Designing a minibinder against the ATP synthase epsilon chain

The target is the epsilon chain of ATP synthase, the enzyme that makes ATP, from an Oscillospiraceae bacterium. The site spreads across its beta strands and their loops and reaches its helical region.

Target sequence: MSEFLFEIITPSKQFFKGQAEQVICQTTDGEMGILKGHGTMVATLTIGEIRIKTGGEWKNAYISGGFMEVRNDEVLVFSNCCEWPEEIDEAKAEESRRKAAELMLHEQNVREHRHNEITLARAMARLKVKKEYRNVR

The starting binder is a helical protein of 80 residues: SSPSEEFLEKLERARVDYRDLIRAFVEHGPDDPDIAAILVNLLRVRVRRGEADAARRAIREVGSEYADELLEIVDALERE

Predicted structure:
Amino acid sequence: MSEFLFEIITPSKQFFKGQAEQVICQTTDGEMGILKGHGTMVATLTIGEIRIKTGGEWKNAYISGGFMEVRNDEVLVFSNCCEWPEEIDEAKAEESRRKAAELMLHEQNVREHRHNEITLARAMARLKVKKEYRNVR
Amino acid sequence: SSPSEEFLEKLERARVDYRDLIRAFVEHGPDDPDIAAILVNLLRVRVRRGEADAARRAIREVGSEYADELLEIVDALERE
């Protein structure tokens, strides 16, 4: 198998480190897939799902955004918050989604809108990651 | 709490375009403390490496409503 070293690091811990066959992530330029031999680049990751093919199997996780550096068959992601599906509190994420959606009905300015939009995006991403984990084939 | 030494070391070695990071901060970071914290830590390690002027140039080139705040952050980090 064609593999590269993949690592996700947060300020508090190393979230993942291992050999990967493919990584799929959400960037400011859209969804991006990384394979061994991908050219040198840096990308800004958006709030969403990250998917890692390792050991012939796909894993998914929530990522709060961050930066990805690709070079020399190594890929390093810096993020402030990452969660495996097992770590996601679905009830709390659903409550956050509902509260953010309600606040967006009554917001008064652009700053409130941006704050609520980010909160909603984080909740939706967590819920998506959790739903996909339950539906794993 | 403080970022781990491993996180800061890897962040210091990262090759990143300041303009892309500043655009991400402008778009998401002021209202998202997670993105803001990553940017501030990257600026910190890069200013210690002598790249404060490069950071200032990138901030001015992006030219957002947050430019003055970002320049103040760089100035504060340089005084550390």

Every structure and effect here is computed, not measured, and real binding may differ.

Will the target be bound less tightly after changing binder phenylalanine 7 to glutamine? Prediction: yes, far less tightly. In the first helix, Phe7 lies against the target's Ile9, Thr10, Pro11 and Phe78. With glutamine, the binder has no reliable placement, so we cannot read new contacts. A polar amide is probably a poor substitute for a ring on this largely nonpolar patch.

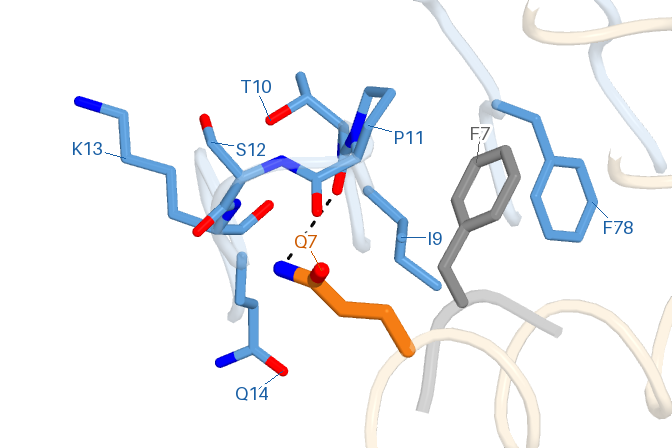
Phenylalanine 7 to glutamine near target Ile9, Pro11 and Phe78, with the old side chain gray, the new one orange and target residues blue. These views use one predicted model apiece and draw its polar contacts as dashes; the description keeps to bonds found in a majority of the models.

Would changing binder alanine 14 to serine improve our hit? Prediction: yes, an improvement. This loop residue rests on the target's Phe78 both before and after, while binder Asp31 trades contact with target His115 for Arg114. Serine stays small and adds a hydroxyl near the target's Glu69, which may suit that polar neighbor, though the contacts do not settle the cause. This mutant becomes the current lead.

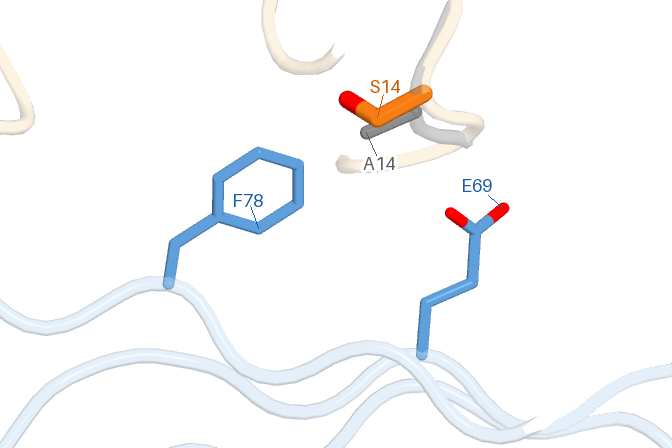
Alanine 14 to serine, with target Glu69 and Phe78.

What does changing binder alanine 24 to serine do to binding? Prediction: nothing notable; binding holds steady. From the second helix, alanine touches the target's Thr44 and Phe67. Serine hydrogen bonds to Thr44 but leaves Phe67, so the gain and loss may cancel. We keep alanine.

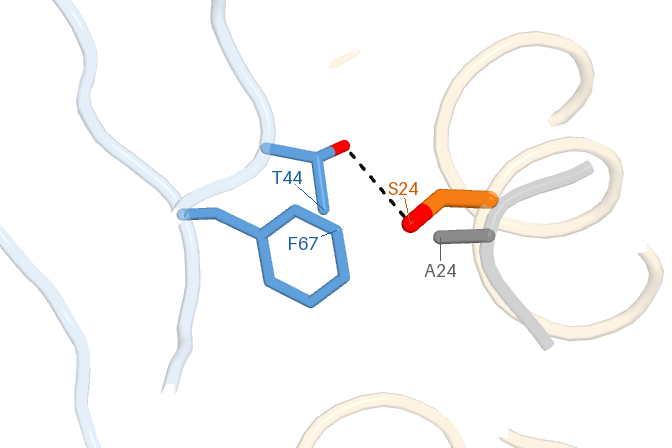
Alanine 24 to serine, with target Thr44 and Phe67.

Does changing binder serine 14 to arginine make this a weaker binder? Prediction: yes, weaker. Arginine keeps the contact with target Phe78, reaches Leu76 and forms a salt bridge with Glu69. It also brings its positive charge close to the target's Arg71. Repulsion, or the cost of fitting a long side chain here, may outweigh the new bridge, and serine stays.

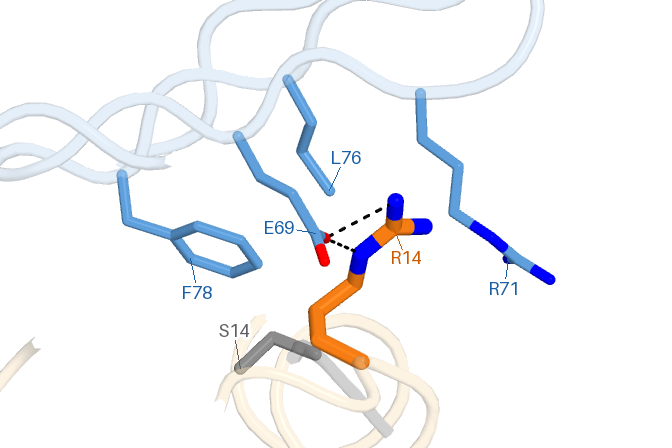
Serine 14 to arginine, with target Glu69, Arg71, Leu76 and Phe78.

Is the mutant with binder aspartate 20 changed to glutamate a stronger binder than the current lead? Prediction: no, about equivalent. Aspartate in the second helix only grazes the target's Phe67, and glutamate only grazes Val42. The charge is the same and neither engages much, so there seems little to gain. We leave the swap behind.

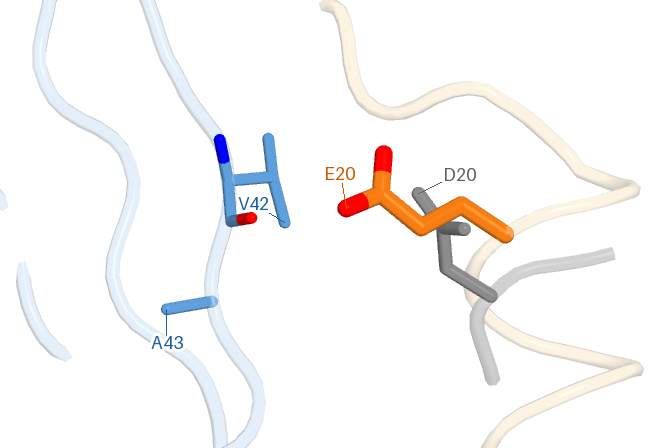
Aspartate 20 to glutamate, with target Val42 and Ala43.

Would we anticipate poorer binding after changing binder aspartate 31 to glutamate? Prediction: no, comparable binding. At the end of the second helix, aspartate forms salt bridges with the target's Arg111 and Arg114. Glutamate lies against Arg111 and His115 without those bridges, which suggests that they contribute little. The current lead stands.

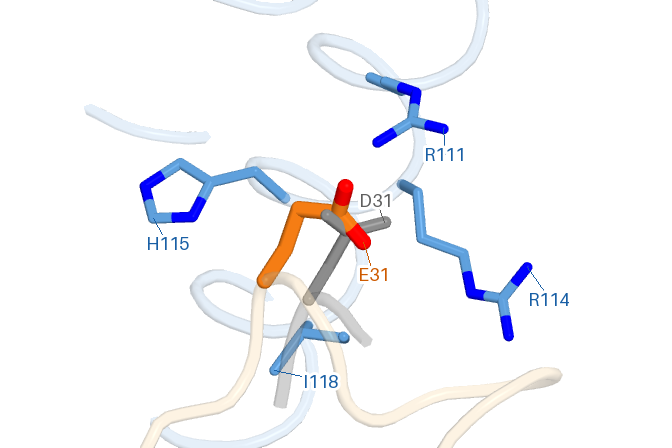
Aspartate 31 to glutamate, with target Arg111, Arg114 and His115.

Will the target be bound less tightly after changing binder leucine 11 to glutamine? Prediction: yes, less tightly. Both side chains meet the target's Phe78, but an aromatic ring is likely better served by leucine's hydrocarbon than by an amide. Further along the first helix, binder Pro3 and Lys10 lose their packing against target Pro11 and Glu7, respectively. New contacts elsewhere do not appear to compensate, so leucine stays.

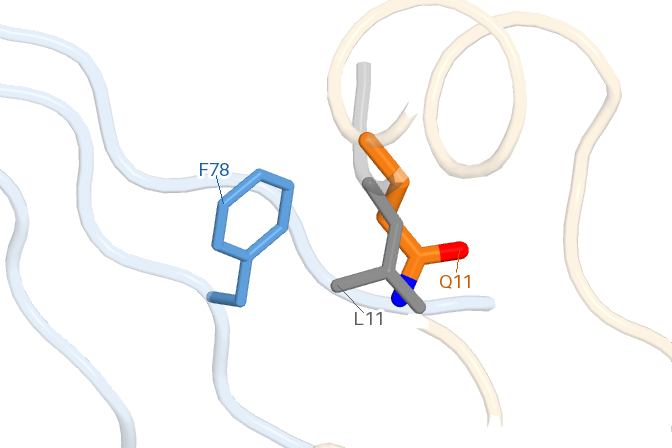
Leucine 11 to glutamine, with target Phe78.

Would we improve our hit by changing binder leucine 11 to valine, proline 33 to alanine and aspartate 34 to phenylalanine together? Prediction: no, a large setback. The shorter valine still reaches target Phe78. In the third helix, alanine loses proline's faint contact with target Arg122. Phenylalanine still lies against Asn80, but gives up aspartate's hydrogen bonds to target Ser64 and Asn80 and its salt bridge with Arg122. That polar loss is a plausible cause, though we cannot separate the swaps, and none is kept.

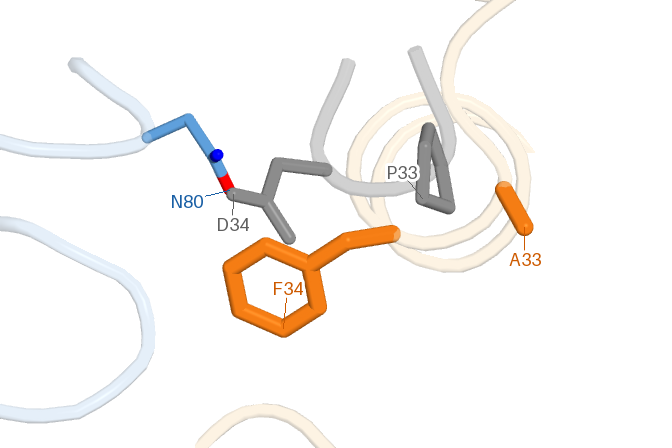
Aspartate 34 to phenylalanine and proline 33 to alanine, with target Asn80 and the old binder laid onto the new pose.

What does changing binder histidine 28 to glutamine do to binding? Prediction: nothing notable. Histidine in the second helix skims the target's Thr28 and Ile118, and glutamine skims these along with Leu45 and Thr46. Such light contacts probably leave little to choose between polar side chains. We keep histidine.

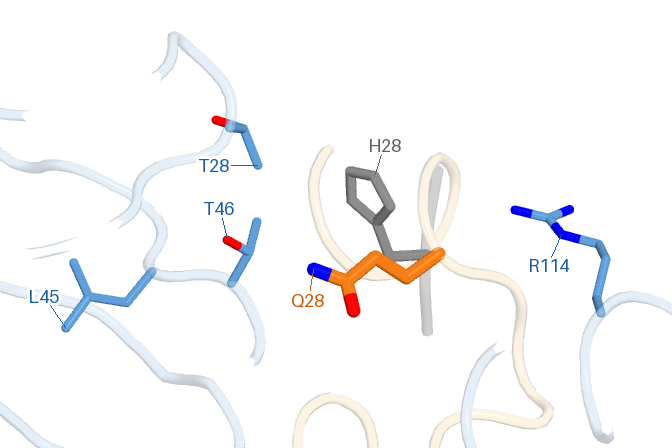
Histidine 28 to glutamine, with target Thr28, Leu45 and Thr46.

Does changing binder aspartate 34 to glutamate make this a weaker binder? Prediction: no, a stronger one. Glutamate preserves the hydrogen bond to target Ser64 and the salt bridge with Arg122, while the bond to Asn80 now involves backbone. The binder shifts, and its Pro3 and Ser4 leave target Pro11. Meanwhile binder Arg13 forms a salt bridge with target Glu7, Val16 meets Glu69, and Asp20 meets Val42. The longer acid may let the binder settle better while still reaching its partners. This mutant is now the current lead.

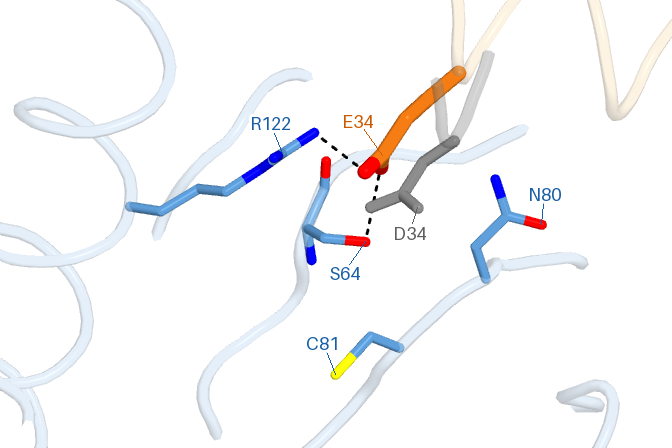
Aspartate 34 to glutamate, with target Ser64, Asn80 and Arg122.

Is the mutant with binder arginine 13 to glutamine, arginine 15 to methionine and leucine 42 to isoleucine stronger than the current lead? Prediction: no, weaker. Gln13 loses the salt bridge with target Glu7. In the loop, Met15 keeps the backbone hydrogen bond to target Glu69 and adds packing on Thr40 and Val42, but loses arginine's bridge to Glu74. In the third helix, Ile42 retains target Phe67 but no longer reaches Phe78. The binder also moves. Any of these changes could contribute, and we keep none of the swaps.

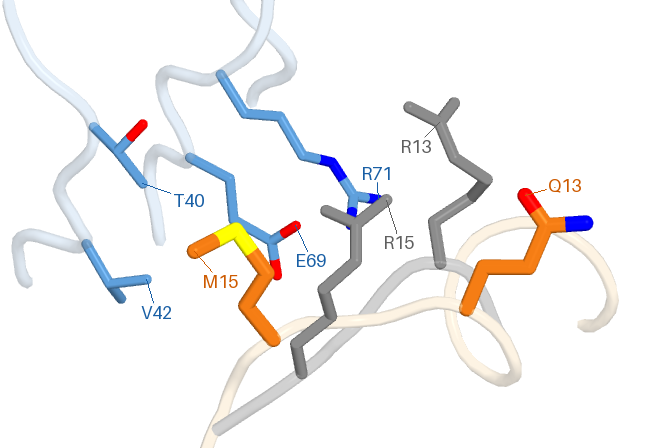
Arginine 15 to methionine and arginine 13 to glutamine, with target Thr40, Val42, Glu69 and Arg71 and the old binder laid onto the new pose.

Would we anticipate poorer binding after changing binder glutamate 6 to valine, tyrosine 18 to leucine and isoleucine 38 to leucine? Prediction: no, we would anticipate better binding. Positions 6 and 18 have no lasting hold on the target before or after. In the third helix, Leu38 keeps isoleucine's contacts with target Gly66 and Phe78 but drops Ser79 and Asn80, and binder Glu34 loses its bond to target Ser64. The contacts do not explain the gain, and no single swap can take the credit. All three enter the current lead.

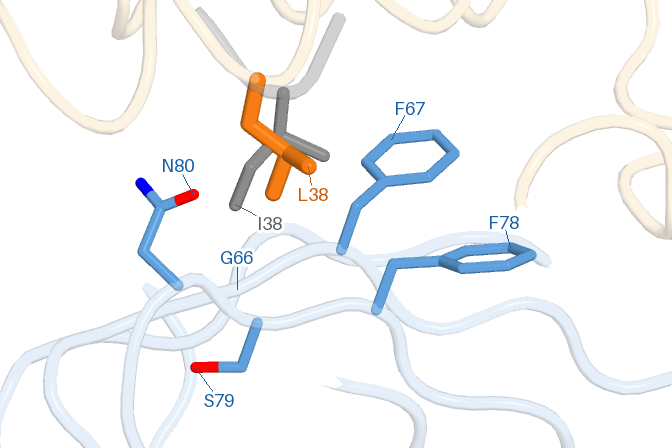
Isoleucine 38 to leucine, with target Gly66, Phe78, Ser79 and Asn80.

Will the target be bound less tightly after changing binder alanine 24 to glutamate, phenylalanine 25 to glutamine and glutamate 34 to aspartate? Prediction: yes, less tightly. Glu24 leaves target Phe67 for Thr44, and position 25 stays clear of the target. Asp34 keeps the bridge to target Arg122 and hydrogen bonds to Ser64 and Asn80. The binder shifts, however, breaking the salt bridge from its Arg13 to target Glu7 and the hydrogen bond its Ser14 makes to target Glu69 in the current lead. This mutant alone cannot tell us which swap is responsible, and we set it aside.

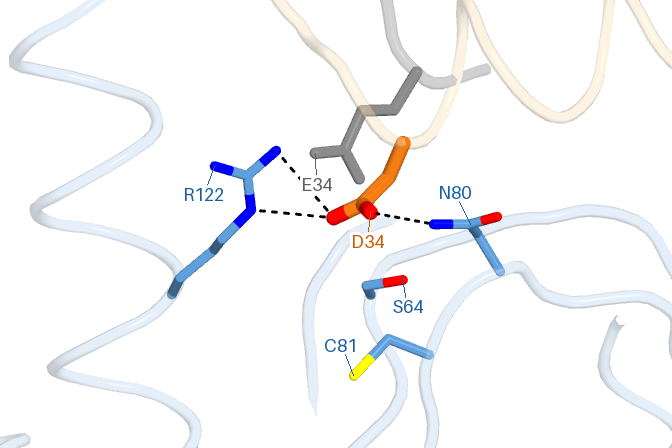
Glutamate 34 to aspartate within the combined mutant, with target Ser64, Asn80 and Arg122.

Would changing binder glutamate 34 to aspartate on its own improve our hit? Prediction: no, a setback. Aspartate bonds to target Ser64 and still bridges to Arg122, but the binder moves again, and its Arg13, Ser14 and Arg15 lose their respective links to target Glu7, Glu69 and Arg71. Shortening this acid is thus enough to hurt, apparently by changing how the whole binder sits. Glutamate stays.

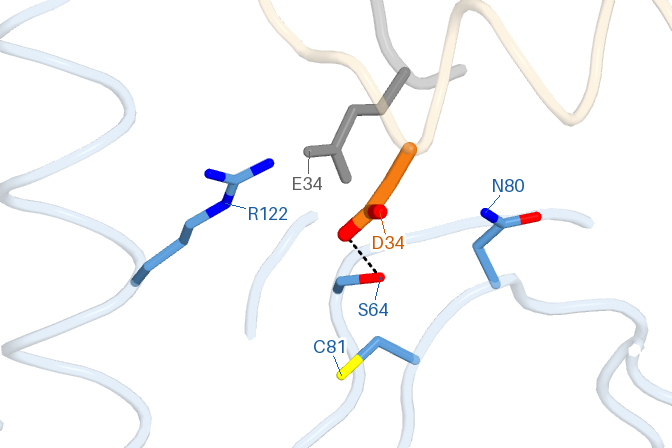
Glutamate 34 to aspartate alone, with target Ser64, Asn80 and Arg122.

What does changing binder leucine 42 to tyrosine do to binding? Prediction: it weakens binding greatly. Leucine lies against the target's Phe67 and Phe78, whereas tyrosine makes no consistent contact. The binder is displaced, and its Arg13, Asp20 and His28 lose interactions. The larger, rigid ring probably cannot fit where leucine does, so we keep leucine.

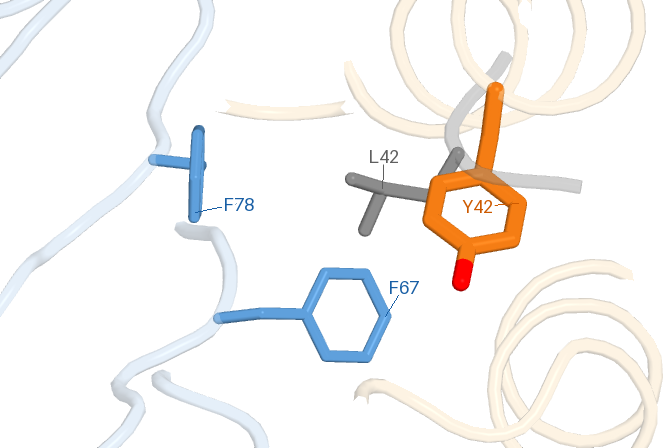
Leucine 42 to tyrosine, with target Phe67 and Phe78.

Does changing binder valine 62 to lysine make this a weaker binder? Prediction: yes, much weaker. Neither residue, in the fourth helix, has a persistent target contact. Yet the binder shifts, losing the links from its Arg13 to target Glu7 and its Ser14 to Glu69. The effect seems indirect: a long, charged side chain may disturb the packing of the binder's own helices. Valine stays.

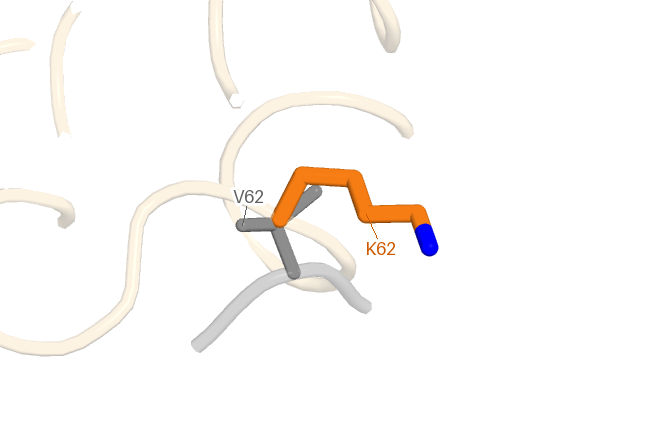
Valine 62 to lysine, with the old binder laid onto the new pose and no target residue near enough to draw.

Is the mutant with binder arginine 15 changed to aspartate stronger than the current lead? Prediction: no, far weaker. Arginine makes a backbone hydrogen bond to target Glu69 and lies along Arg71, while aspartate hardly reaches either. The binder moves, and its Arg13 and Ser14 lose target Glu7 and Phe78, respectively. A short acid near Glu69 may be repelled, pulling the loop out of place. We keep arginine.

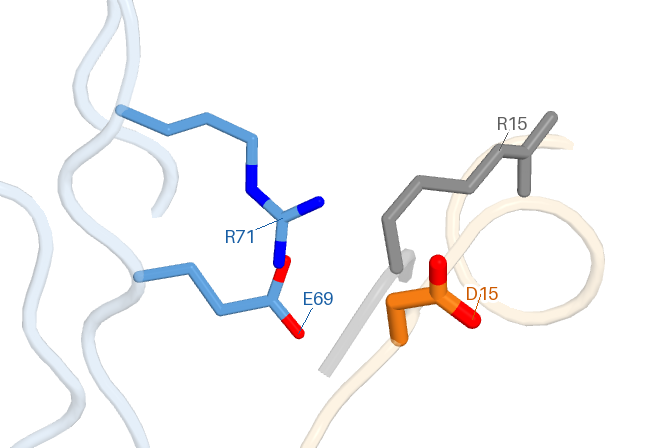
Arginine 15 to aspartate, with target Glu69 and Arg71.

The best design overall carries glutamate 6 to valine, alanine 14 to serine, tyrosine 18 to leucine, aspartate 34 to glutamate and isoleucine 38 to leucine. It is predicted to bind far better than the start, with a confidently modelled interface.

Final sequence: SSPSEVFLEKLERSRVDLRDLIRAFVEHGPDDPEIAALLVNLLRVRVRRGEADAARRAIREVGSEYADELLEIVDALERE

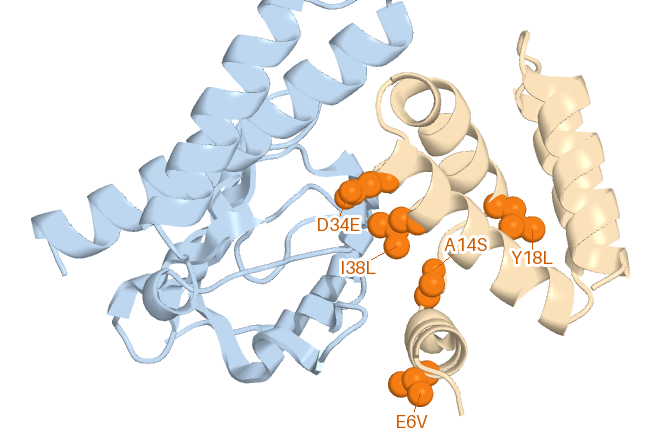
The final complex, with the target pale blue, the binder pale orange and side chains that differ from the start as orange spheres.

So what does this target want? The predictions favor nonpolar cover for its Phe67 and Phe78, supplied by binder Leu11, Val16, Leu38, Leu39 and Leu42, with binder Phe7 against target Thr10 and Pro11. Around that center, they favor a small serine at binder position 14 and arginine at 15, both bonding to target Glu69, and glutamate over aspartate at 34, facing target Asn80 and Arg122. The salt bridge from binder Arg13 to target Glu7 accompanies the preferred pose, though its own worth is not isolated.

Binder positions 20, 24, 28 and 31 tolerate the conservative swaps tried. The predictions argue against glutamine at binder positions 7 and 11, arginine at 14, aspartate at 15, tyrosine at 42, and lysine at 62, even though that position lies away from the target.